A nanobody against a nucleotidyltransferase domain-containing protein

The surface covered by this nanobody combines a helix bearing aromatic side chains and arginines with a neighbouring strand that presents a histidine and a glutamate. It belongs to a nucleotidyltransferase domain-containing protein from Archaeoglobi, shown here as what may be a single domain. All structures and binding effects are computational predictions, with no experimental measurements behind them.

Target sequence: MVVDRLIEEKKKNLEILEKLDEIAEEIKEIAFQYFGSCKVFIFGSVLRKDWHPTLSDIDVAIVTDCEKIEKILKFKTEIARKWSIFELHVMNERVWNFYRRFIDELKEV

Starting nanobody: QVQLQESGGGLVQAGGSLRLSCAASGNTSIIDEMGWYRQAPGKEREFVAAIIGEDLTPYADSVKGRFTISRDNAKNTVYLQMNSLKPEDTAVYYCASNDGEYWGQGTQVTVSS

Folding the sequences together gives this model.
Amino acid sequence: MVVDRLIEEKKKNLEILEKLDEIAEEIKEIAFQYFGSCKVFIFGSVLRKDWHPTLSDIDVAIVTDCEKIEKILKFKTEIARKWSIFELHVMNERVWNFYRRFIDELKEV
Amino acid sequence: QVQLQESGGGLVQAGGSLRLSCAASGNTSIIDEMGWYRQAPGKEREFVAAIIGEDLTPYADSVKGRFTISRDNAKNTVYLQMNSLKPEDTAVYYCASNDGEYWGQGTQVTVSS
Repeated sequence: MVVDRLIEEKKKNLEILEKLDEIAEEIKEIAFQYFGSCKVFIFGSVLRKDWHPTLSDIDVAIVTDCEKIEKILKFKTEIARKWSIFELHVMNERVWNFYRRFIDELKEV
Repeated sequence: QVQLQESGGGLVQAGGSLRLSCAASGNTSIIDEMGWYRQAPGKEREFVAAIIGEDLTPYADSVKGRFTISRDNAKNTVYLQMNSLKPEDTAVYYCASNDGEYWGQGTQVTVSS
């Protein structure tokens, strides 16, 4: 029973990882509805093989010129209701160009 | 126009700690990110740490695990907590924002062995 719950949790997270490209595309489509033109990137531990299926989040950058905090919060809330494992970082292109210098691996969606 | 003012530098023995502060004033609504750079005598200025939004805090490899950047939004102030200081941390520390568009005047940190 406790073991069954741990196995199910790990299985759910591994299923998300298997469908990561597909889910990331859906996140991008939702981001477009909130922000219009935007770029979406996956980065962090999920790409470096040190990602832990029950302890790690999946980092996603949303690059947009939209600075309206209400839209950003509504977007993050919608994604968290569908998939709580994602950590969403919404930023403009100047900030993204600065921050990406510190990223070893990234994948554009 | 943004003004950045550093404080908290000084002389400390190796193994000691200092906390630097950077207060931002002026048109602070245009600040995208804030960070710390340092310059030792005869060397180029190098990146130390930055804080971007609420949760992105990149660090230079040489300071990871020893330095912590944080922000007090109510005061428009960014802090650099420097622990386990080494003589090679001796430098003038500069606050900067928007990828070096705005700079403070610098504060001297000297770590004696």

Residues are numbered sequentially along each chain, without an antibody numbering scheme. The target's helix carries R94, V95, F98, Y99, R101 and F102, its strand carries E87, H89 and M91, and its loops supply F43, E67 and N92. Replacements always refer to the binder, and each mutant is built on and compared with the best design so far, initially the starting nanobody.

The first mutant is D32R/D55A/P58G/D99N. In CDR1, D32 hydrogen-bonds to target N92 and touches V95. In CDR2, D55 hydrogen-bonds to target H89 near E87, and P58 rests on target Y99 and F102. In CDR3, D99 touches target F98 and forms a salt bridge with R101. Computed binding goes down sharply, and no reliable pose emerges. Losing the salt bridge or loosening the backbone with glycine could contribute, but the effects cannot be separated.

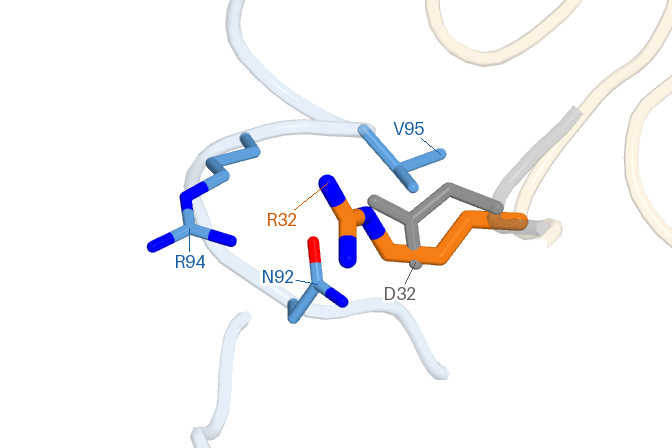
D32R laid onto the earlier pose near target N92, R94 and V95, with the old side chain gray, the new one orange and target residues blue. In every panel, a dashed line is a polar contact in that particular model; the discussion ignores those that don't recur across predictions.

In I30S/E33L/I52L/P58A, the original I30 has no lasting contact, E33 lies against target F98, and I52 and P58 together cover target F98, Y99 and F102. The predicted effect is strongly negative, and the binder's placement becomes uncertain. The fit against these rings may depend on exact shape, though no single replacement can be blamed.

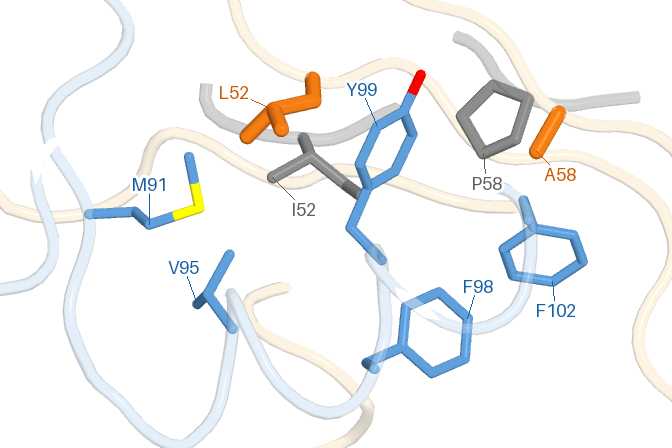
I52L and P58A with target M91, V95, F98, Y99 and F102.

D55S replaces the aspartate that bonds to target H89 while sitting near the like charge of target E87. Predicted affinity increases, and this becomes the best design so far. S55 hydrogen-bonds to E87 itself, and binder L56 gains contact with target F43. A neutral hydroxyl probably turns a repelling carboxylate into a partner.

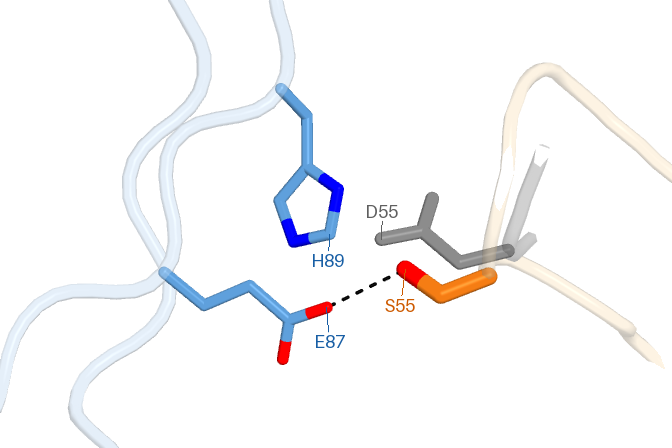
D55S beside target E87 and H89.

E33F/I52F/P58I/N98G alters the residues facing the helix. E33 now pairs with target R94 as well as touching F98, I52 and P58 cover the target's aromatic rings, and binder N98 leans on target R94. The modelled interaction gets much weaker, with no dependable pose. Three larger side chains may crowd the helix together.

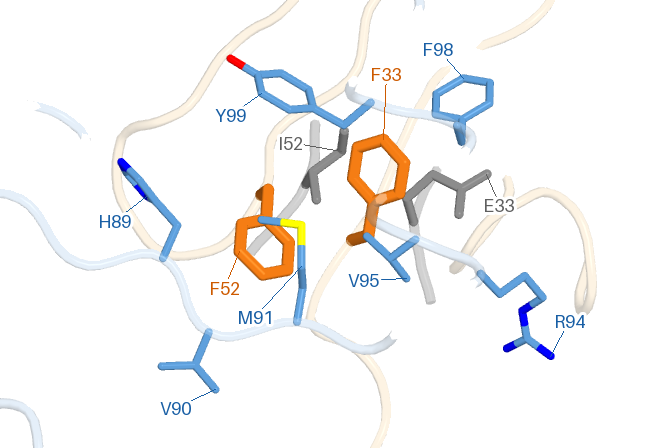
I52F and E33F near target H89, M91, R94, V95, F98 and Y99.

L56Q changes a CDR2 leucine nestled among target F43, H89 and Y99. Predicted affinity decreases steeply, and the model cannot place the binder with confidence. These rings probably need a nonpolar partner, since burying glutamine's amide costs hydrogen bonds to water.

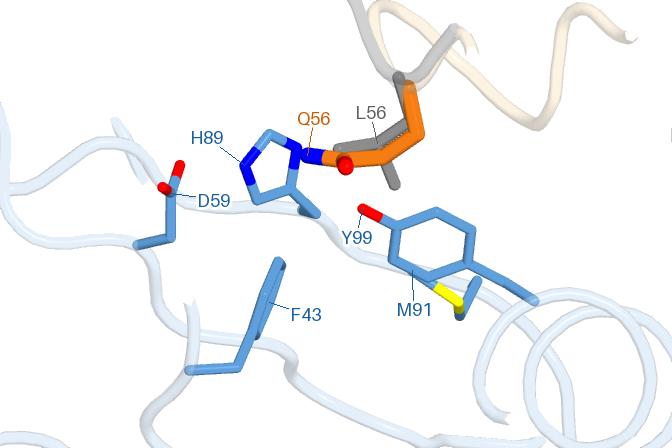
L56Q laid onto the earlier pose, with target F43, H89, M91 and Y99.

L56Q/P58W/N98W/D99R combines that replacement with changes to P58, on target Y99 and F102, to N98, on target R94, and to D99, paired with target R101. The predicted effect is heavily negative, again without a trustworthy pose. An arginine facing R101 may be repelled, but L56Q alone could account for the result.

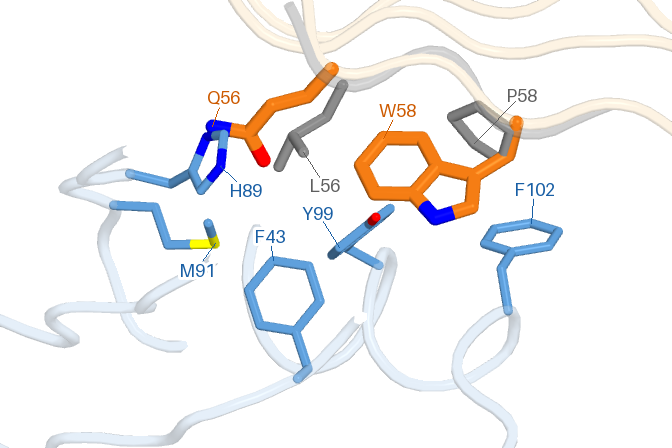
L56Q and P58W laid onto the earlier pose, with target F43, H89, Y99 and F102.

G53D adds a side chain at a CDR2 position with no persistent target contact. The modelled interaction gets stronger, and the replacement is carried forward alongside D55S. D53 hydrogen-bonds to target H89, and binder I52 now reaches target V95. The aspartate probably gives H89 back the partner it lost with D55S, without a close approach to target E87.

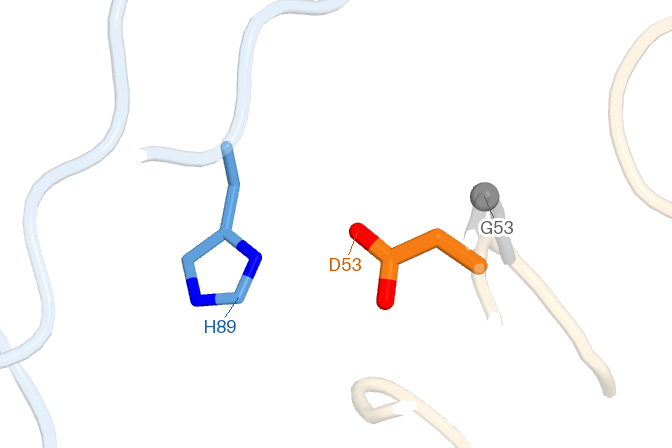
G53D beside target H89.

I52E puts a carboxylate in place of the isoleucine lying across target V95, F98 and Y99. Computed binding falls a long way, and no convincing pose remains. The likely cause is a charge buried against a largely nonpolar patch.

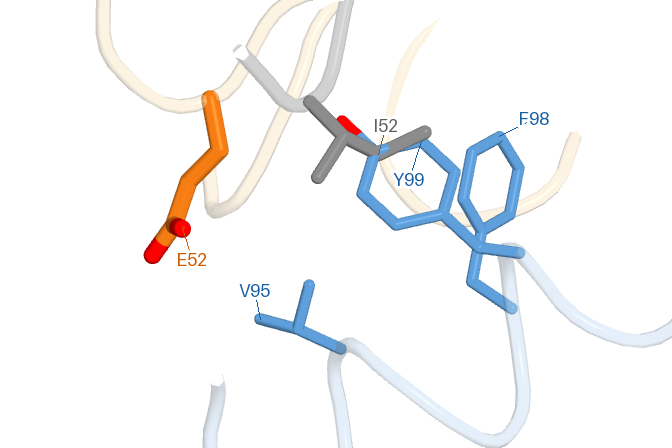
I52E facing target V95, F98 and Y99.

The mutant D32A/S55D/L56Q/D99S spans all three CDRs. D32 contacts target N92 and V95 and pairs with R94, S55 bonds to target E87, L56 sits among target F43, H89 and Y99, and D99 touches target F98 and pairs with R101. Predicted affinity decreases greatly, leaving the pose unresolved. Lost salt bridges may add to the cost of L56Q and of undoing D55S, but their share is unknown.

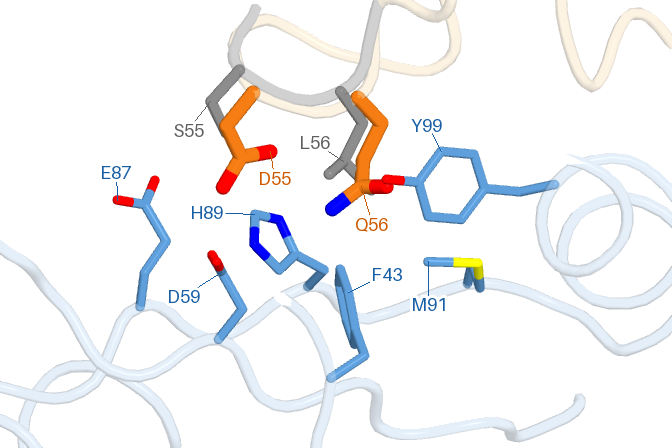
L56Q and S55D laid onto the earlier pose, with target F43, E87, H89 and Y99.

I52P offers a nonpolar ring instead of the isoleucine on target V95, F98 and Y99. The modelled interaction gets far weaker, although a pose survives. P52 touches V95 and Y99 but not F98, and binder S55 gains a hydrogen bond to target H89. Proline's shorter reach and constrained backbone may spoil the fit, suggesting that nonpolar character alone is insufficient here.

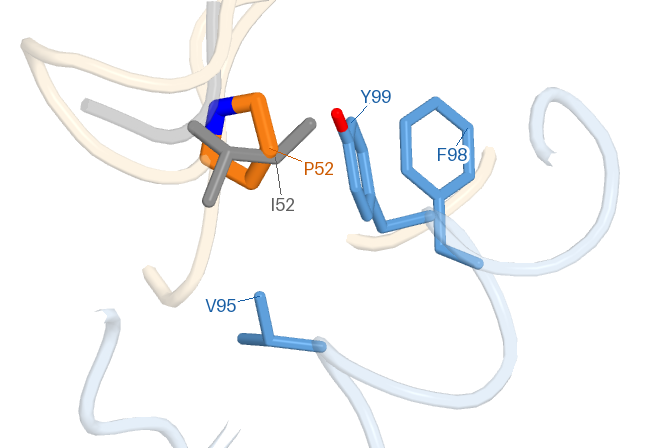
I52P against target V95, F98 and Y99.

In I30S/E33L/Y59T/D99E, neither I30 nor Y59 has a steady contact to lose, while E33 and D99 both touch target F98 and D99 pairs with target R101. Computed binding goes up, and all four replacements enter the best design so far. L33 lies on F98, E99 keeps both contacts of the aspartate, S30 only grazes target R94, and T59 makes no lasting contact. Binder F47 gains F98 as I52 loses it, and binder D32 shifts from target V95 toward R94 and E67.

Leucine plausibly suits F98, and glutamate may reach R101 more easily, but neither is tested alone. Since I30S and E33L are tolerated here, suspicion for the earlier I30S/E33L/I52L/P58A result moves toward I52L and P58A.

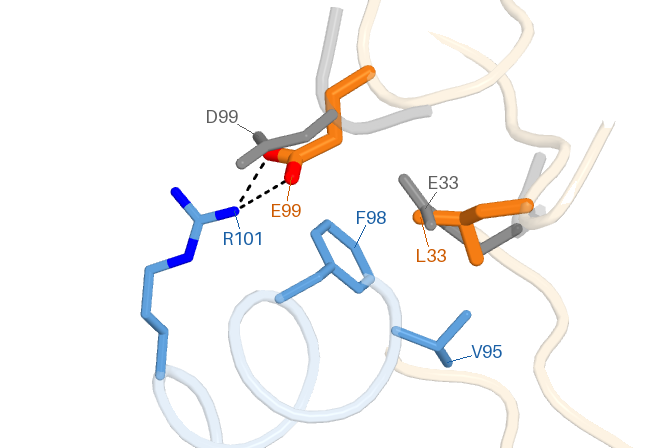
D99E and E33L with target V95, F98 and R101.

E99V removes the charge from the binder residue that touches target F98 and pairs with R101. The predicted effect is negative. V99 contacts target R94 and F98, but the salt bridge is gone, binder P58 loses F98, and binder D32 sits less snugly on R94. Nonpolar contact apparently does not repay the lost charge pair.

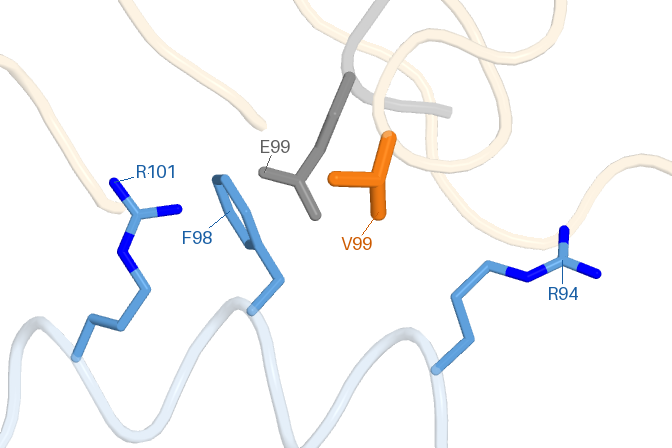
E99V near target R94, F98 and R101.

D53L exchanges the aspartate bonded to target H89 for a nonpolar residue of similar size. Predicted affinity decreases markedly. L53 lies against target H89 and M91, but its position's hydrogen bond disappears, as do the bond from binder S55 to target E87 and the contact of binder I52 with M91. Since aspartate outperforms both glycine and leucine, this position probably needs polar bonding more than bulk.

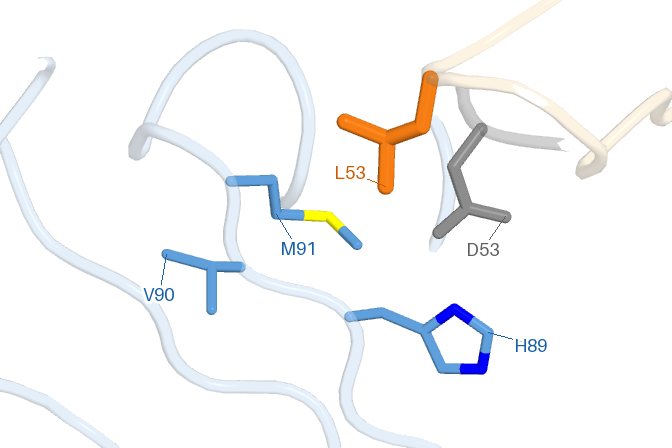
D53L beside target H89, V90 and M91.

P58K replaces the proline now seated against target F98, Y99 and F102. Computed binding goes down drastically, and the binder finds no well-defined pose. A long, charged, flexible side chain is probably a poor substitute for a compact ring among these aromatics.

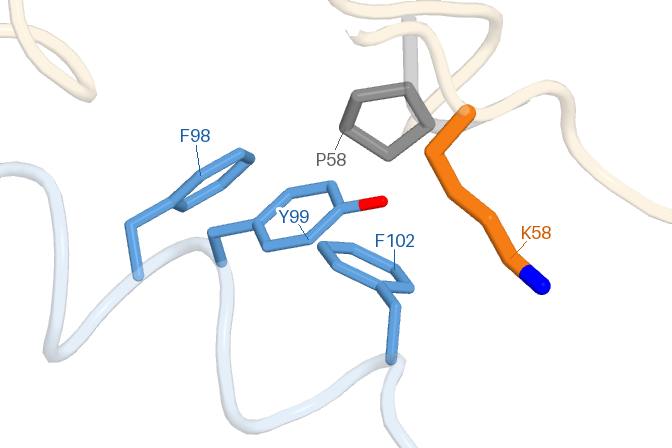
P58K facing target F98, Y99 and F102.

D32K/P58D/N98Y/E99D changes that proline along with D32, which bonds to target N92 and pairs with R94 near E67, N98, which rests on target R94, and E99, which touches target F98 and pairs with R101. The modelled interaction gets much weaker and the pose is unreliable. Lysine near R94 and aspartate among the rings are both plausible liabilities, though neither is isolated.

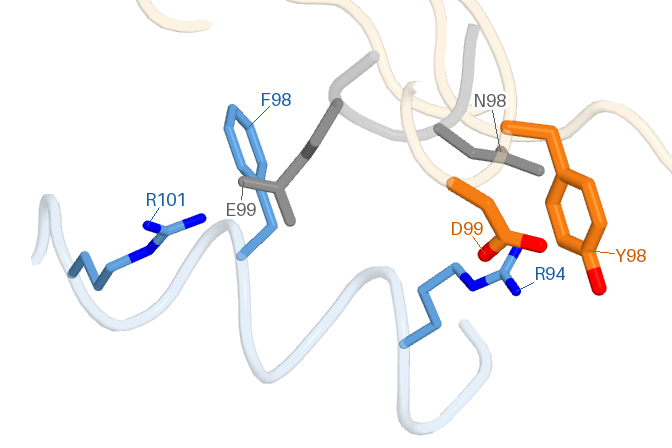
E99D and N98Y laid onto the earlier pose, with target R94, F98 and R101.

P58W sets a large aromatic residue where proline meets target F98, Y99 and F102. The predicted effect is strongly negative, with no credible pose. Together with P58K, this suggests that proline's small size or backbone constraint matters more than added nonpolar surface.

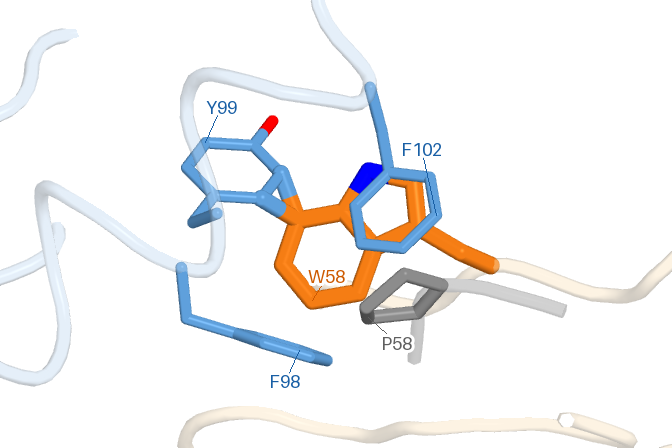
P58W facing target F98, Y99 and F102.

The best design overall is I30S/E33L/G53D/D55S/Y59T/D99E, with a confidently modelled interface and much stronger predicted binding than the starting nanobody.

Final sequence: QVQLQESGGGLVQAGGSLRLSCAASGNTSSIDLMGWYRQAPGKEREFVAAIIDESLTPTADSVKGRFTISRDNAKNTVYLQMNSLKPEDTAVYYCASNEGEYWGQGTQVTVSS

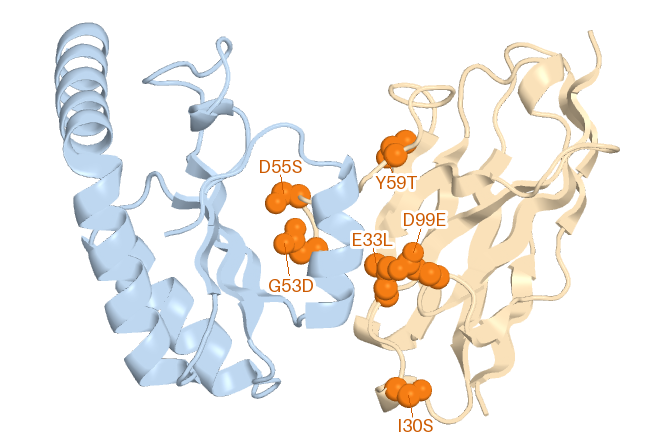
The final complex, with the target pale blue, the binder pale orange and side chains that differ from the start as orange spheres.

On this target, the predictions favor a closely fitted nonpolar centre with matched polar edges. Binder I52, L56 and P58 cover the patch formed by target F43, M91, V95, F98, Y99 and F102, supported by binder L33, F47 and A50 around F98. Along the strand, they favor aspartate at binder position 53 for target H89 and a neutral hydroxyl at 55 for target E87. Along the helix, they favor an acid at binder position 99 for target R101, while binder D32 and E101 pair with target R94, although their individual worth is untested. They disfavor polar or charged replacements in the centre, proline at 52, bulky side chains at 58, an acid at 55, and trading the polar bonds at 53 or 99 for nonpolar contact.